# A minibinder on the surface of a GIY-YIG domain

The surface this binder covers is an exposed stretch of β-sheet flanked by helices rich in arginine, lysine and tyrosine. It belongs to a bacterial GIY-YIG domain-containing protein. The 84-residue minibinder pairs its fourth strand with a target strand, backbone to backbone, and lays its helix against one of the target's helices.

Target sequence: MPPSEHEPGPPRPWFLYVLRCAGGALYTGVSTDVARRYRQHQAGKGARYTRLHPPSAIALVIEYPDRSTALKAEYAFKQLSAAAKRDFLARHGDAAG

Starting binder: NPRPPTPREYRRARRAARSVMRDIRAVYRGNGRPVRVRAVFESSDSESVYFSLEVRTLGGRLLVVVSLEVKASTGEVDLSEYDQ

The predicted pose of the binder on its target:
């Protein structure tokens, strides 16, 4: 494997995730361990927003090779209209199961 | 059971926060929307240090607030934000 500009420590996959919350709101984030983070949100130990607006479902999880790529994907998702977000979630949201 | 982070844990958390802020600025800049990012300490507990990252246009308009969690023991990060 060729050396990279950024000293090769072990690469860590990063995930874009989207949660459905009360009132139809979406909560997005990026994380290295979505299952753990979702359990924290359900238990009231996650971000302040999800303590006040508990999530009801994971709508999307997509793997990316690093944090920068996941953040770019999150940015692109947030730029979508509400209709486009729904279409994106429908296309990708069942991929995990 | 909130507790203050140790000085070493706080330094680690601040370094992690600055790294995330750099990545956020790079994403916005690459999309033609340069921003300033400011980290605000929110709280800590036995597992993590929590920040809000305020993402603003260069003119000061708030675009988004990113919730940042930094694991105190490792510096691993998790970030998320509200989306409608």
């Amino acid at each position: 494997m060729p050396p990279s500009e950024h000293e090769p420590g072990p690469p860590r996959p990063w995930f874009l995730y989207v949660l459905r919350c009360a009132g139809g709101a979406l909560y997005t984030g990026v994380s290295t361990d979505v299952a753990r983070r979702y359990r924290q949100h359900q238990a009231g130990k996650g971000a302040r927003y999800t303590r006040l607006h508990p999530p009801s479902a994971i709508a999307l999880v997509i793997e990316y090779p690093d944090r920068s790529t996941a953040l770019k994907a999150e940015y692109a998702f947030k730029q979508l209209s509400a209709a486009a977000k729904r279409d994106f979630l429908a296309r990708h949201g069942d991929a995990a199961g | 059971n909130p507790r203050p982070p140790t000085p070493r844990e706080y330094r680690r958390a601040r370094r992690a926060a600055r790294s995330v802020m750099r990545d956020i600025r790079a994403v916005y800049r690459g999309n033609g929307r340069p921003v300033r990012v400011r980290a605000v300490f929110e709280s800590s507990d036995s597992e993590s240090v929590y920040f809000s990252l305020e993402v603003r246009t260069l003119g000061g308009r708030l675009l988004v607030v990113v919730s940042l969690e930094v694991k105190a023991s490792t510096g691993e990060v998790d970030l998320s934000e509200y989306d409608q």

All structures and outcomes here come from computed predictions of the interface, and none is measured. Each design makes one replacement in the parent, meaning the best design so far, and is compared with it.

## The binder's helix

What happens when Y28I puts an isoleucine in place of a tyrosine on the binder's helix? The design ranks far worse. In the parent, Y28 rests against target Y75, whereas with isoleucine the prediction cannot place the binder reliably. A short, branched side chain is probably a poor substitute for the broad ring, though there are no trustworthy new contacts to check this against.

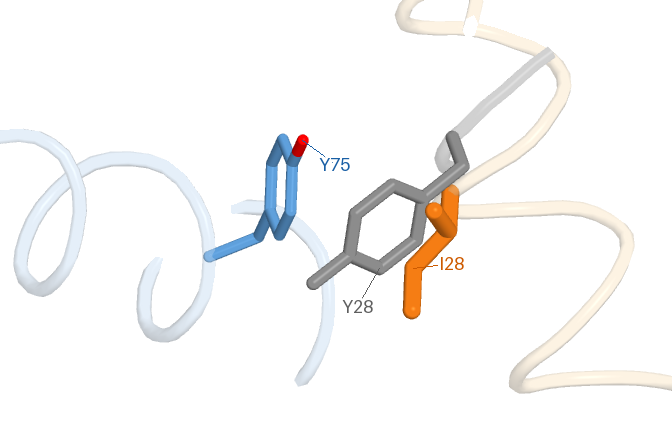
Binder Y28I beside target Y75, with the old side chain in gray, the new one in orange and the target in blue. In every panel, a dashed line is a polar contact in that particular model; the description keeps to bonds found in a majority of the models.

How does the helix respond to a proline, in D23P? Predicted binding is weaker. The aspartate forms a salt bridge with target R67, and proline exchanges it for a nonpolar contact with target L71. The lost charge pair is one likely cost, and proline's tendency to disturb a helix may be another.

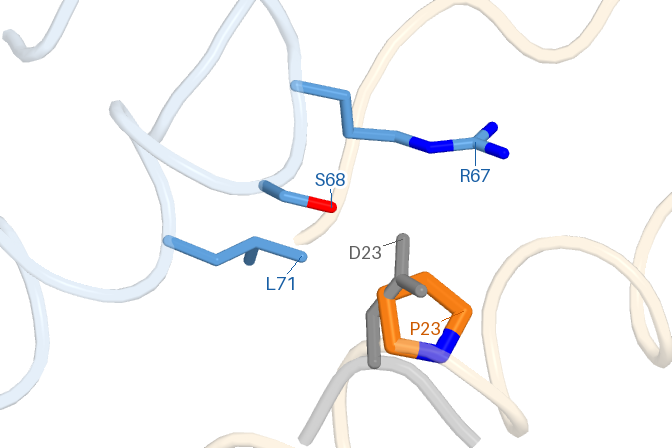
Binder D23P with target R67, S68 and L71.

What about isoleucine at the same position, D23I? This is a large predicted loss. The side chain can no longer pair with target R67, and no dependable arrangement of the complex emerges. Since isoleucine keeps the backbone NH that proline lacks, the missing salt bridge is the simplest explanation common to both designs. The contacts do not say why isoleucine costs more.

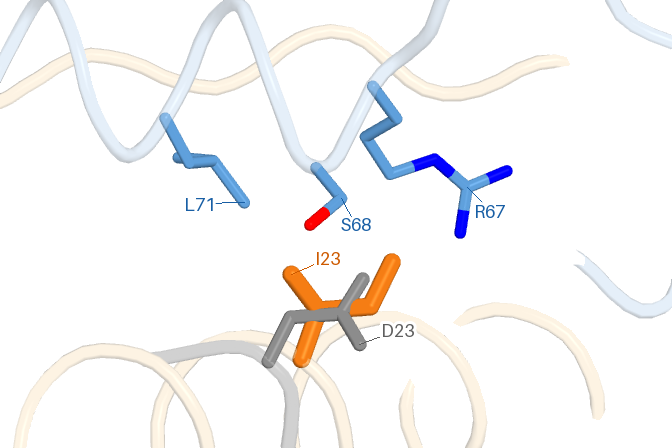
Binder D23I with target R67, S68 and L71.

## The pairing strand and its neighbour

On the binder's fourth strand, what does E81I do? It ranks about level with the parent and is not kept. The glutamate has a mixed environment, forming a salt bridge with target K78 while lying close to the negative target E74. Isoleucine removes both the attraction and the repulsion, still touches E74, and preserves the backbone pairing with target T28. These effects may cancel, and new contacts elsewhere, including a hydrogen bond from binder Y28 to target K78, bring no net advantage.

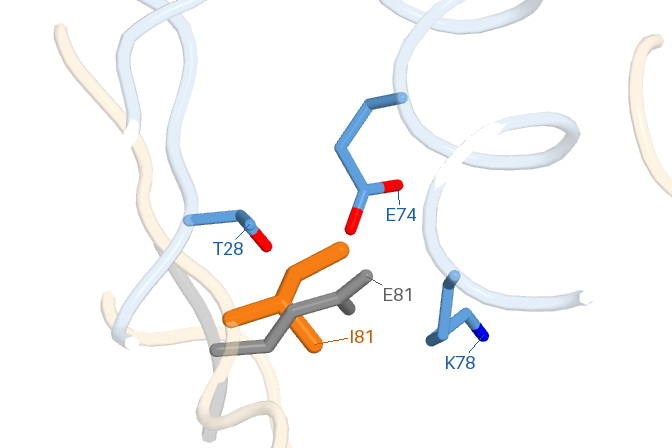
Binder E81I among target T28, E74 and K78.

How does E69Q, which turns an acid on the third strand into an amide, compare? Predicted binding is essentially unchanged, so the parent stays. The salt bridge to target R37 becomes a hydrogen bond, and binder S80 also picks up a hydrogen bond to that arginine. Neutral polar partners seem to serve R37 about as well as a charge does here.

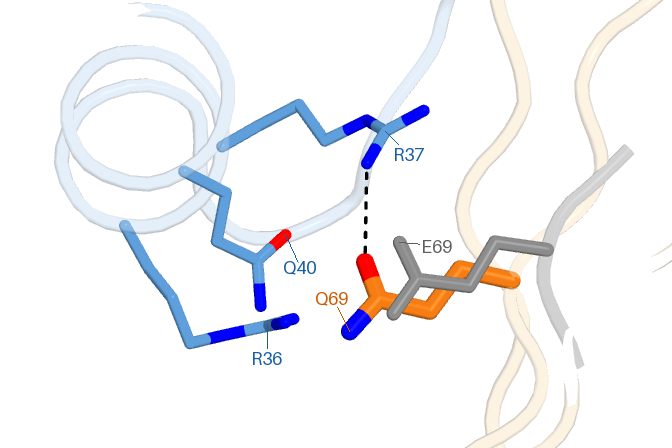
Binder E69Q near target R36, R37 and Q40.

Back on the fourth strand, what follows from Y82L? The design comes out ahead in the prediction and becomes the parent. The tyrosine lies against target Y27 and Y49, and leucine retains both contacts. Elsewhere, binder Y50 now meets target G46, and binder S80 hydrogen-bonds to target R37. The smaller side chain may fit more easily against the target's rings and let the surrounding sheet settle.

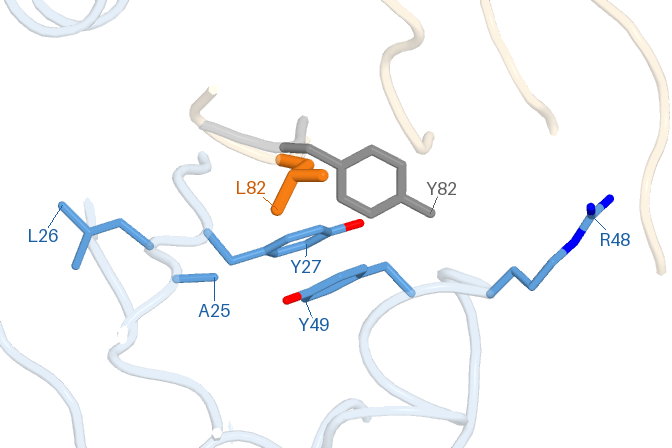
Binder Y82L with target A25, L26, Y27, R48 and Y49.

With L82 in place, how does E81S fare? It ranks better, and the serine is carried forward. The backbone pairing with target T28 survives, a hydrogen bond replaces the salt bridge to target K78, and there is no longer a negative charge beside target E74. The gain comes even though binder Y50 leaves target G46 and binder S80 loses its hydrogen bond to target Y27. Serine plausibly relieves the repulsion while keeping a polar link to K78, which isoleucine cannot offer, although the two replacements are made in different parents.

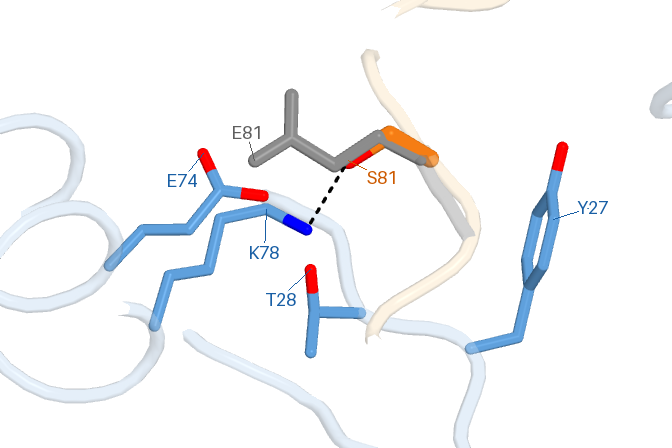
Binder E81S with target Y27, T28, E74 and K78.

What if L79K brings a positive charge to the same strand? The result is a poorer predicted binder. Leucine sits against target V30 and L71. Lysine keeps the backbone pairing and the L71 contact, and adds a salt bridge to target E74, but gives up the packing against V30. The new charge pair apparently does not repay the loss of a nonpolar fit.

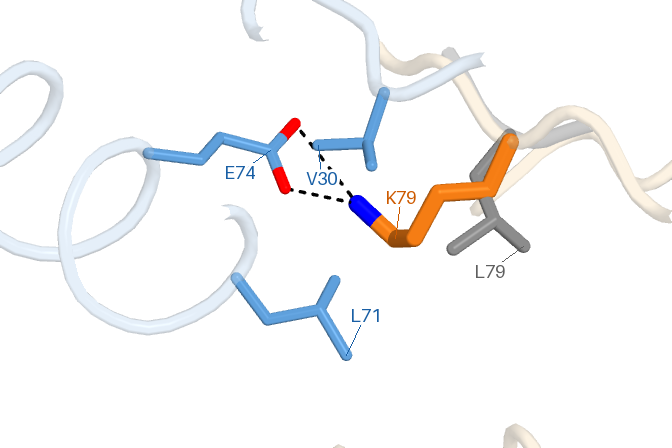
Binder L79K beside target V30, L71 and E74.

On the third strand, does S67N change the ranking? Hardly at all, and serine is retained. Asparagine stays in contact with target A47 but lacks the serine's hydrogen bond to target Y27. Meanwhile binder E42 gains a salt bridge to target R48, and binder D78 switches its own from target R36 to R37 and adds a hydrogen bond to target Y17. The polar network seems able to rearrange at little net cost.

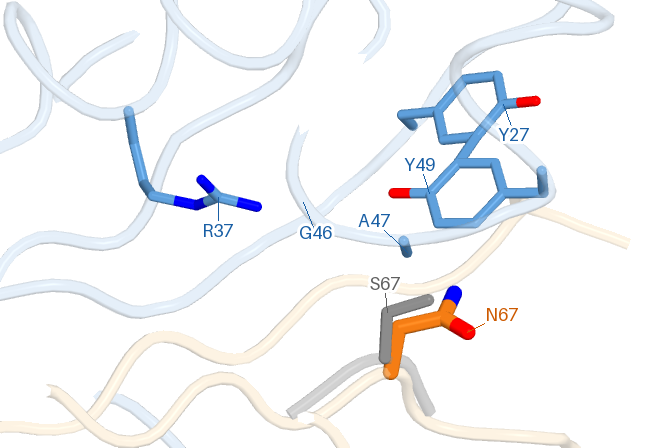
Binder S67N with target Y27, R37, G46, A47 and Y49.

## Against the target's flanking helices

What does an acid on the binder's helix do in V20D? Predicted binding is much weaker. Valine only grazes target R67, while aspartate forms a salt bridge with it. However, binder S19 loses its hydrogen bond to that arginine, and binder V27 loses contact with target L71 and K72. The new attraction may pull the arginine or the helix out of position, which is a reason to judge any added bond together with its surroundings.

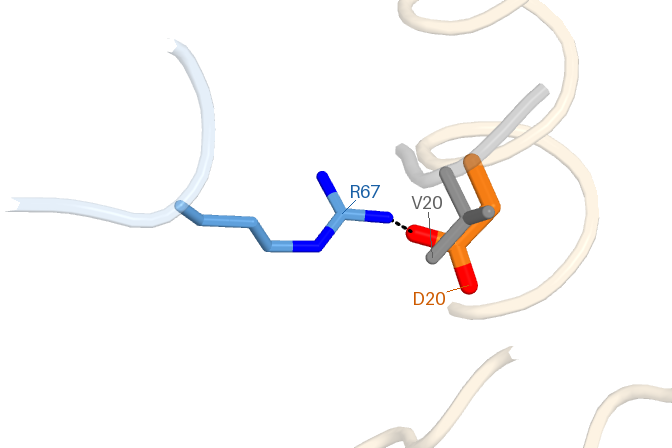
Binder V20D next to target R67.

Across the interface, how does shortening a third-strand side chain with E69S turn out? It is a predicted gain, and this design becomes the parent. Glutamate's salt bridges with target R36 and R37 give way to hydrogen bonds with target R37 and Q40. Binder E42, Y50 and V65 gain contacts with target A47, G46 and Y49, respectively, while some others go, including that between binder L79 and target L71. Since glutamine makes no clear difference in an earlier parent, small size may matter more than neutrality, perhaps by letting the sheet approach the target.

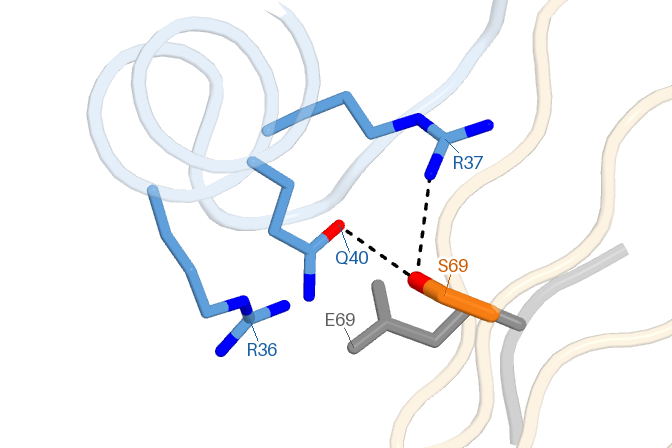
Binder E69S near target R36, R37 and Q40.

What comes of a large aromatic side chain on the helix, V27W? The design falls far behind in the prediction. Valine nestles among target L71, K72 and Y75, but tryptophan reaches only Y75. Farther away, binder S69 loses its hydrogen bond to target R37, and binder L82 parts from target H53. The ring is probably too bulky for this spot and shifts the binder as a whole.

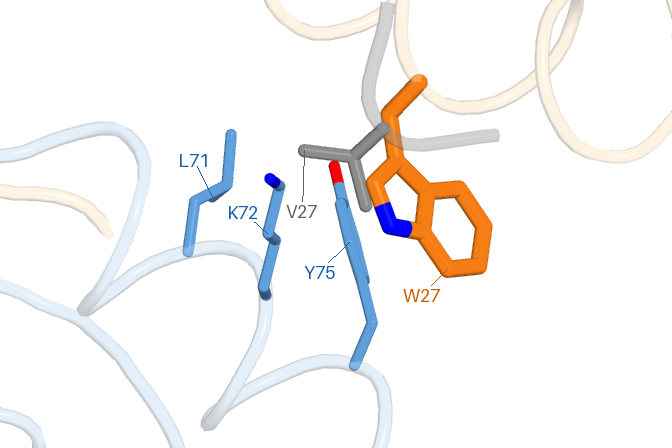
Binder V27W with target L71, K72 and Y75.

## Across the binder's sheet

How does L82V, a further reduction in size on the fourth strand, rank? Worse than the parent, so leucine stays. Valine still touches target Y27 and Y49, and a backbone hydrogen bond to target K78 appears, but leucine's contact with target H53 is gone. Binder V65 also loses its packing and hydrogen bond with Y49. Taken with the tyrosine comparison, this suggests a site suited to an intermediate size.

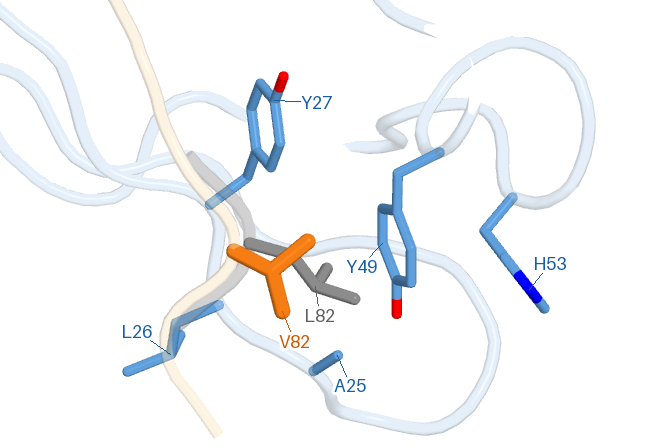
Binder L82V with target A25, L26, Y27, Y49 and H53.

What is the effect of removing a charge from this strand with D78S? The prediction puts the design about even with its parent, and aspartate remains. Serine keeps the hydrogen bond to target S31 and the contact with target R37, but cannot form the salt bridge to target R36. Binder E47 pairs with that arginine instead, which may compensate.

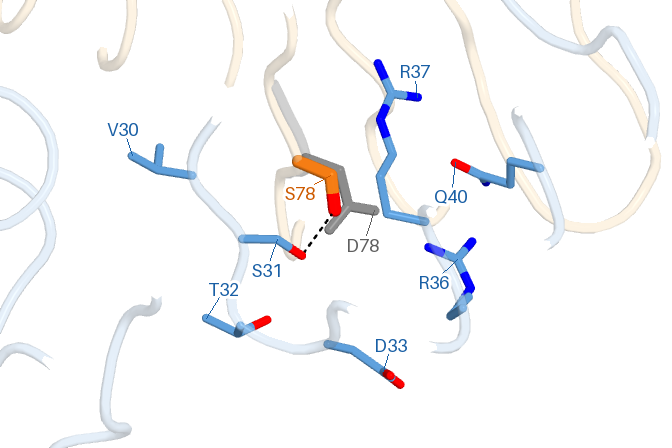
Binder D78S among target residues including S31, R36 and R37.

One position earlier, what does V77H bring? There is no clear change in predicted binding, and the replacement is not carried forward. Like valine, histidine lies against target W14, and it adds a hydrogen bond to target R67. Binder S19 and V20 also gain contacts with R67, but binder S69 loses its bond to target R37 and binder L82 leaves target H53. Gains on one side may offset losses on the other.

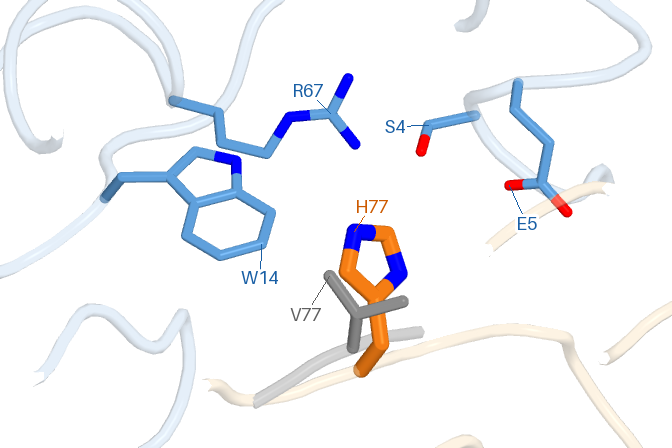
Binder V77H with target S4, E5, W14 and R67.

On the second strand, how does Y50Q compare? It comes out behind in the prediction. The tyrosine covers K45 and G46 in a target loop, which glutamine only brushes. Binder E42 loses contact with target A47, binder D45 loses its salt bridge to K45, and binder V65 loses its hydrogen bond to target Y49. New contacts from binder D83 to target T28 and K78 do not make up the difference. A flat ring suits the exposed backbone at a glycine and may steady this edge of the interface.

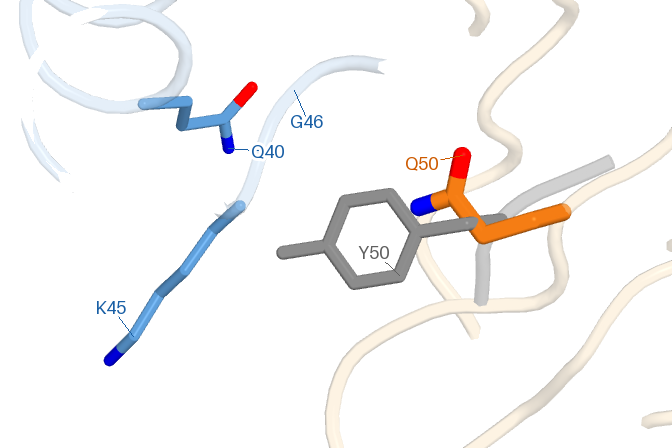
Binder Y50Q beside target Q40, K45 and G46.

## The whole interface

The best design overall carries Y82L, E81S and E69S, and it ranks far better than the start, with a confidently predicted interface.

Final binder: NPRPPTPREYRRARRAARSVMRDIRAVYRGNGRPVRVRAVFESSDSESVYFSLEVRTLGGRLLVVVSLSVKASTGEVDLSSLDQ

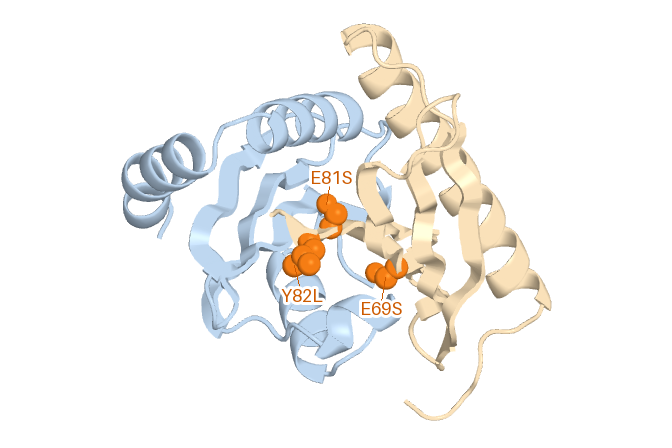
The final complex, with the target in pale blue, the binder in pale orange and the side chains that differ from the start as orange spheres.

The predictions favor a binder whose fourth strand pairs with the backbone of target L26, T28 and V30. Along that strand they prefer leucine at 79, against target V30, and leucine at 82, against target Y27, Y49 and H53. A small, neutral hydrogen-bonding side chain is favored at 81, near target E74 and K78, and on the neighbouring strand at 69, facing target R37 and Q40. Binder positions 67, 77 and 78 tolerate the replacements tried.

On the binder's helix, the predictions favor an acid at 23 for target R67, a compact nonpolar residue at 27, and tyrosine at 28 against target Y75. Another tyrosine, at binder position 50, suits the target loop at K45 and G46. They disfavor great bulk at 27, the loss of either ring or of the acid at 23, and shrinking position 82 to valine. They also disfavor aspartate at 20 and lysine at 79, where a new salt bridge comes at the expense of existing packing.